# A Nanobody Interface on a DUF2513 Domain-Containing Protein

The most distinctive feature of this site is a single leucine, exposed on a helix among charged neighbours and offering a greasy foothold in polar surroundings. It belongs to a DUF2513 domain-containing protein from Bacillaceae, the target throughout this section. The binder was a nanobody, numbered sequentially along the chain shown rather than by an antibody scheme.

Target sequence: MRRDMELVRKILIDTAEGVSDYNLQLGRYADADVENVRLDEKLIYHIKIMCQKDLLTFKTMDELEGDCKIFDVELTWEGQDYLSAIEDDTIWNKTKGIAKEKGLEIAKISFEVVKNLAIQQSKKMLGIE

Starting nanobody: QVQLVESGGGLVQPGGSLRLSCVASGFTFISLLDNWFRQAPGKEREFVAGVYWTNSRTYYADSVKGRFTVSRDDAKNTVYLQMNSLKPEDTGVYYCKRRDLRTGDDLWGQGTQVTVSS

The two are predicted to dock like this:
């Protein structure tokens, strides 16, 4: 599974706005399409790798029938710093545009380079550089 | 409390077009995927189309590929289903669905009737 920076950004924003719990129904979707199951798997994967990068902390509880509860999701100091760099829609769209101009998807660029590009765009908008 | 409300259904001749809307109201809930389902009388509810929260990815049931287009407008908190080249087999009640990831609950609208008949 590849990193999706749109999902990383959504998780950062939602957590900052008070979302701390998820109830995932992995492998049991009687009336949902396969894509809903894949998105739940994608969500927990991203929370785990964001924790490995020290952007957030979280807890899990496995429930019956393969369900998974994620709770106490909180941003770390580093998570807040990253969010501050990429939270603004205008800055984020410009950052993605620069990556596309260079023939790159944003997910294929290192995590720190994405942050630095977003900071550079913020400086340009403010007239600092 | 979050509510989903569909609109835009009606009676149309074969080959015609309709545009369905699904408006979400209430306080914020967390969803990654907006789906359209339909149900004909006496049949099980079936998937029609879905769109990601970023409007970057869409996917369709084989029976509607090339005829239906799903999209969303984040500013209006609305999901659309553009239905072209309608067939009698498309007749049914159309539902929008979102899943609230915080609760794990599926949220369904009340449905809008689409009838394709001569």
């Amino acid at each position: 599974m590849r990193r999706d920076m749109e999902l990383v950004r959504k998780i950062l924003i939602d957590t900052a706005e008070g979302v701390s719990d998820y109830n995932l129904q992995l492998g049991r979707y009687a009336d949902a399409d396969v894509e809903n199951v894949r998105l739940d798997e994608k969500l927990i994967y991203h929370i785990k790798i964001m924790c490995q990068k020290d952007l957030l902390t979280f807890k899990t509880m496995d429930e019956l029938e393969g369900d998974c509860k994620i709770f106490d999701v909180e941003l770390t100091w580093e998570g807040q710093d990253y969010l501050s760099a990429i939270e603004d829609d205008t800055i984020w769209n410009k950052t993605k545009g620069i990556a596309k101009e260079k023939g790159l998807e944003i997910a294929k660029i290192s995590f720190e380079v994405v942050k630095n590009l977003a900071i550079q765009q913020s400086k340009k908008m403010l007239g600092i550089e | 409390q979050v509510q989903l409300v569909e609109s835009g259904g009606g009676l149309v001749q074969p080959g015609g077009s309709l545009r369905l809307s699904c408006v979400a109201s209430g306080f914020t809930f967390i969803s990654l995927l907006d789906n359209w389902f339909r149900q004909a009388p006496g049949k099980e509810r079936e998937f029609v189309a879905g769109v990601y929260w970023t409007n970057s990815r869409t996917y369709y049931a084989d029976s509607v590929k090339g005829r239906f287009t799903v999209s969303r407008d984040d500013a209006k908190n609305t999901v659309y289903l553009q239905m072209n080249s309608l067939k009698p087999e498309d007749t049914g009640v159309y539902y929008c669905k979102r899943r609230d990831l915080r609760t794990g609950d599926d949220l369904w609208g009340q449905g809008t009737q689409v009838t394709v008949s001569s």

The leucine is L39 of the target, flanked by E35, N36, R38, D40 and K42, with L43 one turn further on. Nearby lie L7 and K10 on another helix, the strand residues Y22 to L24, and the acidic loop residue D31. In the starting model, binder residues L32, L33 and Y52 packed on L39, while K97 and R99 formed salt bridges with D31 and D40.

Structures and outcomes alike were computed, not measured, and any of them may be mistaken. Each variant was compared with the incumbent, the best design up to that point, and replaced it only if ranked better.

## 1. Positions 33 and 56

The first variant combined L to Y at position 33 with S to G at position 56. In the first CDR, L33 packed on target residues E35, N36 and L39; S56, in the second, had no steady contact. The predicted call was a large reduction in binding, and the starting design remained the incumbent. The variant was not placed reliably on the target, so its contacts could not be read, and the loss cannot be assigned to either edit.

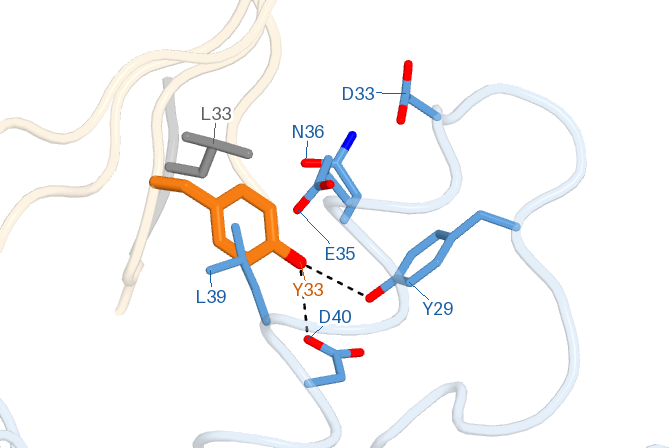
L to Y at position 33 near target residues E35, N36, L39 and D40, with the old side chain gray, the new one orange and the target's residues blue. Throughout, dashed lines are the polar contacts of just the one model drawn; the description keeps to bonds found in a majority of the models.

## 2. Positions 28 and 54

This variant carried T to I at position 28 and T to I at position 54. T28 touched nothing steadily, whereas T54 packed on the target's E6. Together the edits seemed to diminish predicted affinity severely, and the incumbent stood. No dependable arrangement emerged from the model, leaving the cause open.

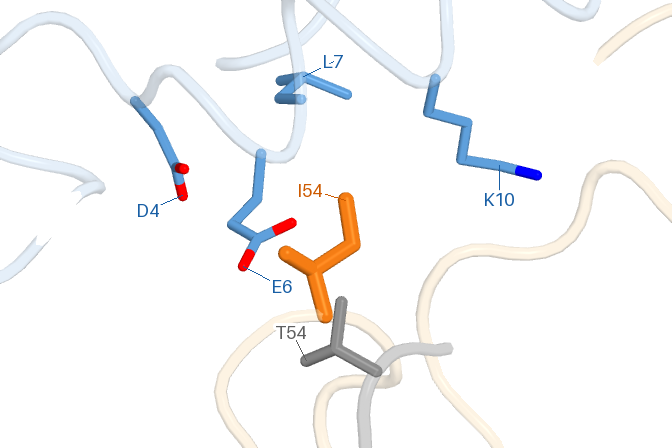
T to I at position 54 near target residues D4, E6, L7 and K10.

## 3. Positions 101 and 105

Both edits fell in the third CDR: L to Y at position 101 and D to L at position 105. L101 paired backbone to backbone with the target's N23, while D105 had no steady contact. The variant's interface was judged likely better than the incumbent's, a plain predicted gain, and both edits were carried forward. Y101 kept the N23 pairing, added a hydrogen bond to N36 and packed on L39 and L43; L105 still touched nothing steadily. Tyrosine's mix of ring and hydroxyl probably suited this part-greasy, part-polar patch, though the edits were not separated.

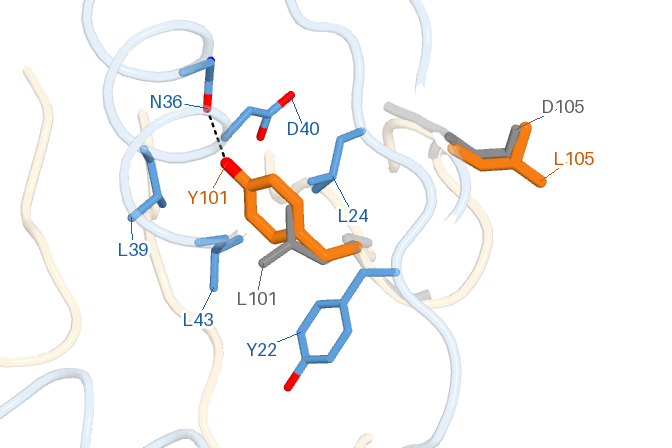
L to Y at position 101 and D to L at position 105 near target residues N36, L39 and L43.

## 4. Positions 32 and 35

Here L became F at position 32 and N became Y at position 35. L32 packed on target residues K10, L39 and L43, and N35 only grazed N36. Set against the incumbent, the variant came out far worse by prediction and was dropped. Yet F32 also reached L7 and Y22, and Y35 packed on E35 and N36 with hydrogen bonds to N36. R102 lost its packing on V19, but the contacts as a whole do not explain so large a drop.

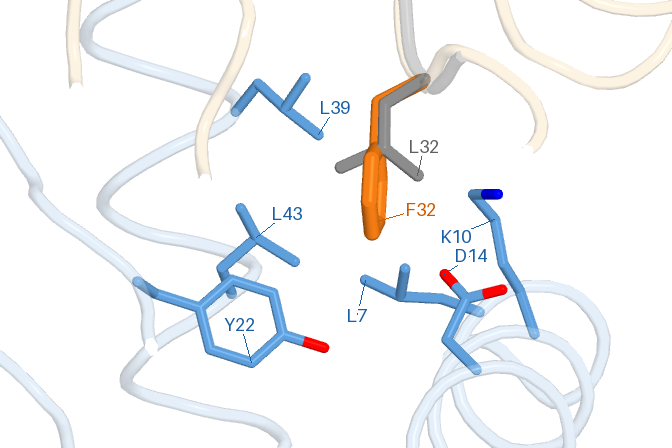
L to F at position 32 near target residues L7, K10, Y22, L39 and L43.

## 5. Positions 30 and 104

The edits were I to T at position 30 and G to N at position 104. The backbone of I30 hydrogen-bonded to the target's K10, and that of G104 to Q25. The predicted call was again much weaker binding, so the incumbent was retained. The model did not settle on a trustworthy arrangement. One plausible reason is that asparagine added bulk where glycine had no side chain, but the edit at position 30 may have contributed.

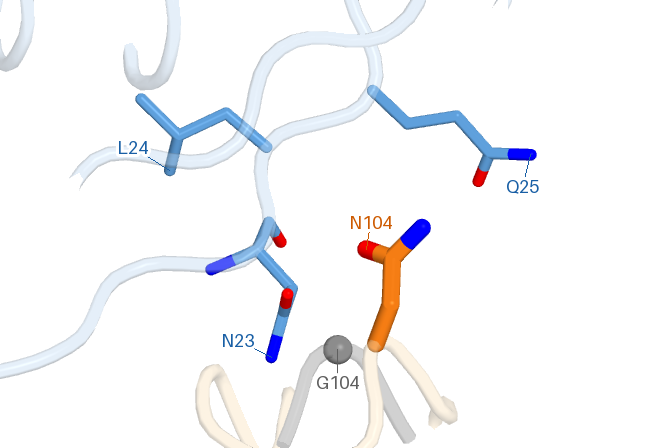
G to N at position 104 near target residues N23, L24 and Q25.

## 6. Positions 53 and 99

This variant replaced W with Q at position 53 and R with F at position 99. W53 lay against target residues E6, L7 and K10. R99 packed on Q25 and Y29, hydrogen-bonded to Y29 and the backbone of N23, and formed a salt bridge with D40. The pair seemed to lower predicted affinity drastically, and neither edit was kept. The new contacts could not be resolved. Phenylalanine carries no charge to answer D40, a likely cost, although losing the tryptophan may also have mattered.

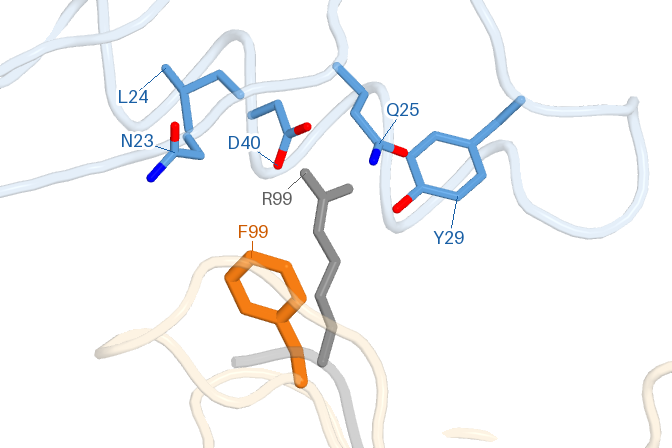
R to F at position 99 near target residues Q25, Y29 and D40, with the variant laid onto the earlier design's pose.

## 7. Positions 28 and 33

Two edits seen earlier with other partners were now joined: T to I at position 28 and L to Y at position 33. T28 remained without steady contact, and L33 packed on the target's E35 and N36. The resulting interface was rated likely better than the incumbent's, a plain predicted improvement, and both edits were carried forward. Y33 packed on N36, L39 and D40 and hydrogen-bonded to D40, while L32 regained L7. In exchange, R57 lost a salt bridge with D4, and Y101 its packing on L39. The new polar contact at D40 probably helped; I28 still touched nothing steadily.

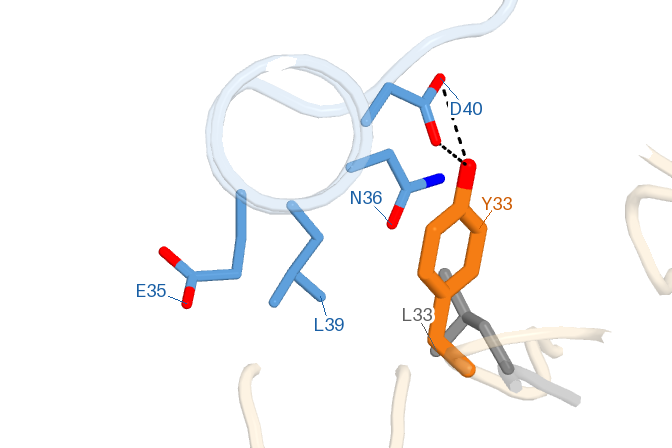
L to Y at position 33 near target residues E35, N36, L39 and D40.

## 8. Positions 57 and 104

The variant paired R to K at position 57 with G to S at position 104. R57 sat near the target's R38, a like charge. The backbone of G104 bonded with that of N23 and also reached Q25 and Y29. Relative to the incumbent, the prediction was far worse, and the design was left unchanged. No reliable contacts could be read. Since lysine preserved the positive charge, the side chain added at position 104 is the likelier problem, though this was not isolated.

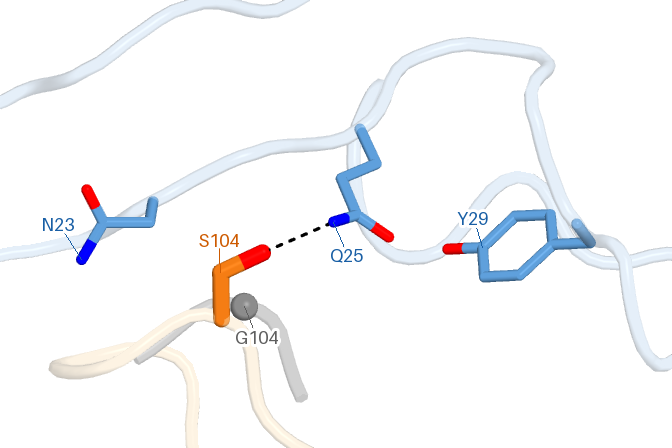
G to S at position 104 near target residues N23, Q25 and Y29.

## 9. Positions 102 and 105

R was changed to K at position 102, and L to F at position 105. R102 packed on the target's V19 and bonded through its backbone to N23; L105 made only slight contact with Q25. The predicted call was sharply reduced binding, and the incumbent stayed. K102 kept the backbone bond but lost V19, and F105 gained nothing. Nearby, R99 lost its packing on Y29, and G104 its bonds to N23 and Y29. This loosening of the loop may account for the drop, but which edit caused it is unclear.

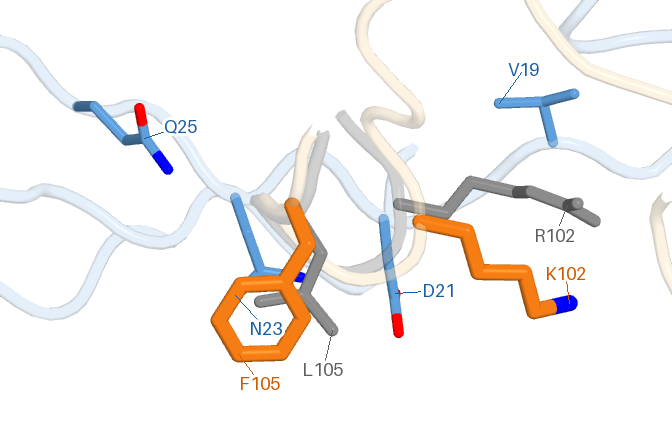
R to K at position 102 and L to F at position 105 near target residues V19, N23 and Q25.

## 10. Positions 33 and 101

Both tyrosines gained earlier were returned to leucine: Y to L at position 33 and Y to L at position 101. Y33 packed on target residues N36, L39 and D40 and hydrogen-bonded to D40; Y101 packed on Y22, L24 and L43 and paired with the backbone of N23. The double edit seemed to cut predicted affinity heavily, and the tyrosines were retained. The nanobody shifted on the target. L33 lost D40, and L101 kept only Y22 and the N23 pairing. Leucine has no hydroxyl to bond with D40, a probable part of the loss.

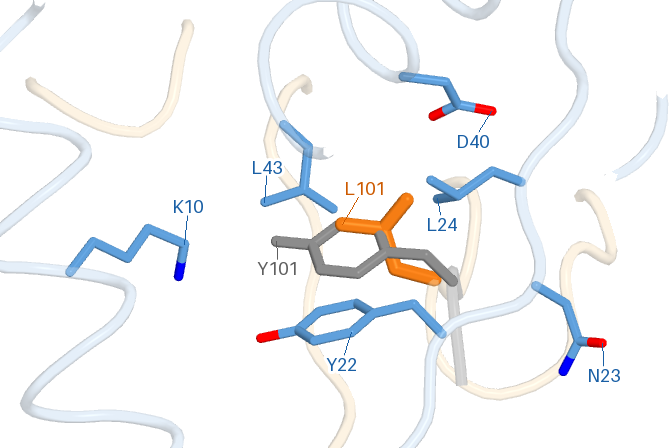
Y to L at position 101 near target residues Y22, N23, L24 and L43.

## 11. Positions 52 and 106

The edits were Y to F at position 52 and D to H at position 106. Y52 hydrogen-bonded to the target's E35 and packed on L39, while D106 skimmed Y29. The altered interface was considered likely much worse than the incumbent's, and it was set aside. F52 made no steady contact, and Y33 lost D40, although H106 gained a hydrogen bond to Q25. Phenylalanine cannot replace the tyrosine hydroxyl facing E35, which plausibly outweighed that gain.

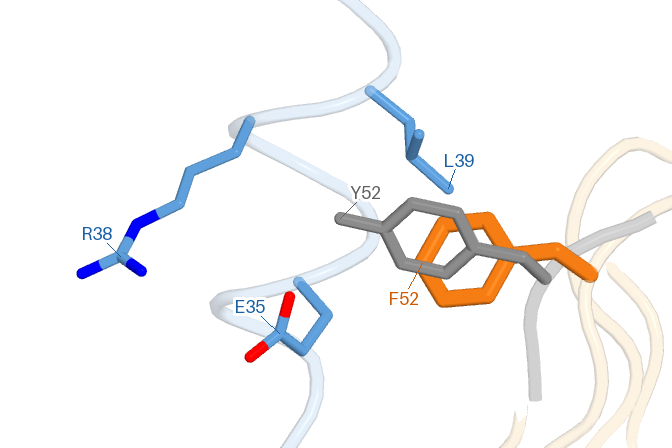
Y to F at position 52 near target residues E35, R38 and L39.

## 12. Positions 54 and 104

This variant made T into S at position 54 and G into A at position 104. T54 packed on the target's E6, and the backbone of G104 held N23, Q25 and Y29. Against the incumbent, the predicted result was far worse, so nothing changed. The binding arrangement was too uncertain to interpret. Both edits were small, but even alanine adds a side chain at position 104, which may have been poorly accommodated.

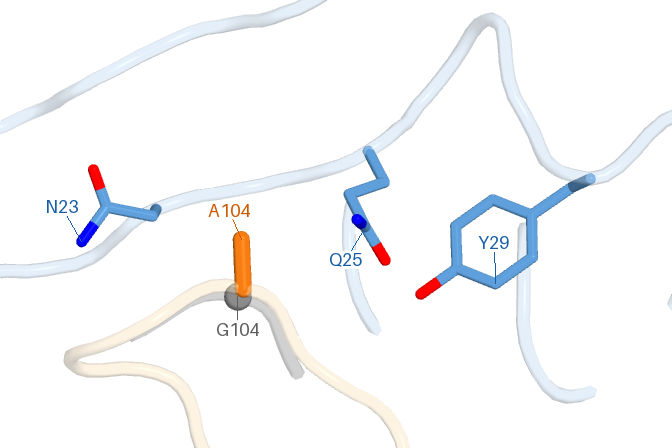
G to A at position 104 near target residues N23, Q25 and Y29.

## 13. Positions 52 and 101

Y became K at position 52 and L at position 101. Y52 bonded to the target's E35 and packed on L39; Y101 packed on Y22, L24 and L43 while pairing with N23. The predicted call was a steep loss of binding, and the incumbent held. No firm contacts could be assigned. Both edits removed an aromatic ring from a greasy part of the site, a reasonable explanation that does not separate their effects.

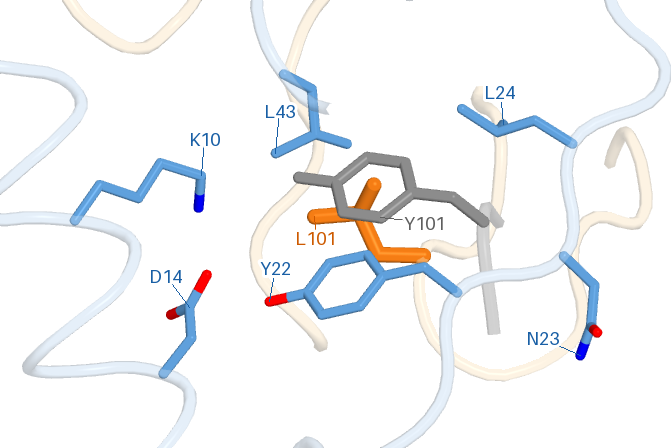
Y to L at position 101 near target residues Y22, N23, L24 and L43, with the variant laid onto the earlier design's pose.

## 14. Positions 54 and 102

T to I at position 54 was combined with R to K at position 102. T54 touched the target's E6, while R102 packed on V19 and bonded through its backbone to N23. The pair seemed to enhance predicted affinity plainly, and both edits were carried forward. I54 packed on E6, L7 and K10; K102 kept only the backbone bond, while I30 took up packing on V19. W53 lost E6 and K10. Isoleucine's larger greasy surface probably suited L7, though the contribution of K102 remains unknown.

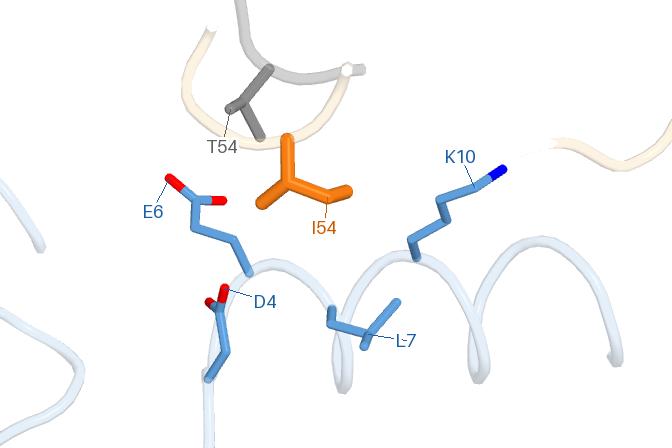
T to I at position 54 near target residues E6, L7 and K10.

## 15. Positions 33 and 52

The variant changed Y to F at position 33 and Y to Q at position 52. Y33 packed on the target's N36, L39 and D40 with a hydrogen bond to D40, and Y52 packed on L39. The interface was deemed likely far worse than the incumbent's, and both tyrosines stayed. The model gave no dependable contacts. Phenylalanine lacks the hydroxyl that met D40, a likely cost, but the loss of the ring at position 52 is entangled with it.

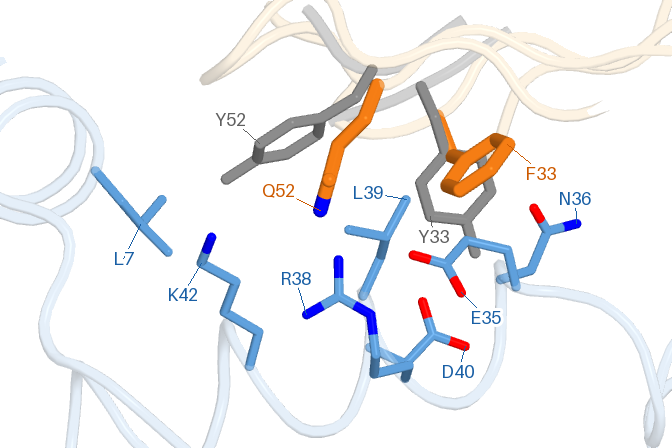
Y to F at position 33 and Y to Q at position 52 near target residues N36, L39 and D40, with the variant laid onto the earlier design's pose.

## 16. Positions 54 and 101

I was returned to T at position 54, and Y became D at position 101. I54 packed on the target's E6, L7 and K10. Y101 packed on Y22, L24 and L43, paired with N23 and hydrogen-bonded to D40. Measured against the incumbent, the variant was predicted to be far worse and was rejected. Its contacts could not be established. A negative charge near D40 would be expected to repel, though the reversal at position 54 may have added to the loss.

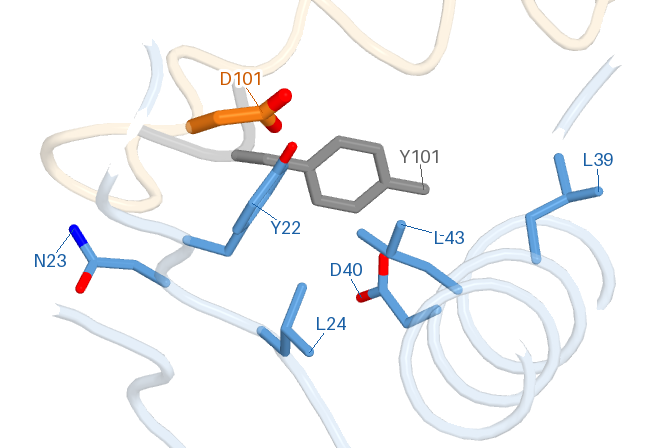
Y to D at position 101 near target residues Y22, L24, D40 and L43.

## The final design and what the target wants

The overall best was the variant joining I54 and K102 to the earlier I28, Y33, Y101 and L105. It was predicted to be far better than the starting design.

Final nanobody: QVQLVESGGGLVQPGGSLRLSCVASGFIFISLYDNWFRQAPGKEREFVAGVYWINSRTYYADSVKGRFTVSRDDAKNTVYLQMNSLKPEDTGVYYCKRRDYKTGLDLWGQGTQVTVSS

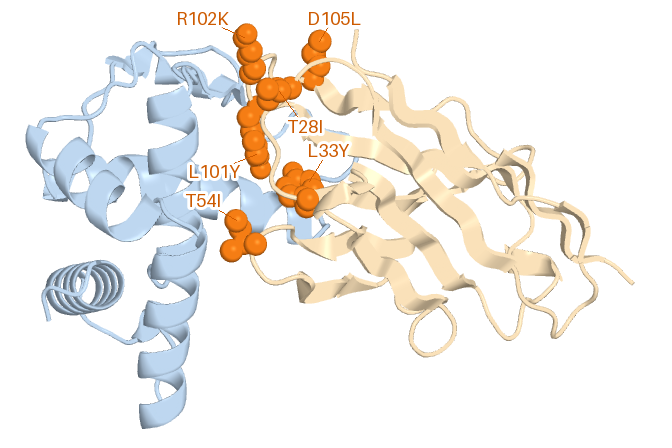
The whole final complex, with the target pale blue, the binder pale orange and the side chains that differ from the start shown as orange spheres.

The predictions favor a binder that covers the target's greasy spots while answering its acidic residues. At positions 33 and 101, tyrosine was preferred, offering both a ring and a hydroxyl near L39, L43 and D40. Leucine at both positions, phenylalanine at 33 and aspartate at 101 all appeared in losing variants, but always with a second edit. Y33 itself lost once, beside G56, so its benefit may depend on context.

Position 52 also favored tyrosine against L39; phenylalanine, lysine and glutamine all accompanied large losses. Position 54 favored a greasy side chain near L7, although isoleucine succeeded only in its second pairing. Position 104 is best left as glycine: asparagine, serine and alanine each coincided with a large loss. Basic residues at 97 and 99 suit D31 and D40, though position 97 was never varied and 99 only once. Lysine at 102 was acceptable beside I54 but not beside F105.

The predictions therefore advise against adding negative charge near D40, removing the tyrosine hydroxyls, or placing side chains at position 104. Extra contact alone was no guarantee, as F32 and Y35 showed. Because every variant carried two edits, these remain preferences to test singly, and whether the final design binds at all is unknown.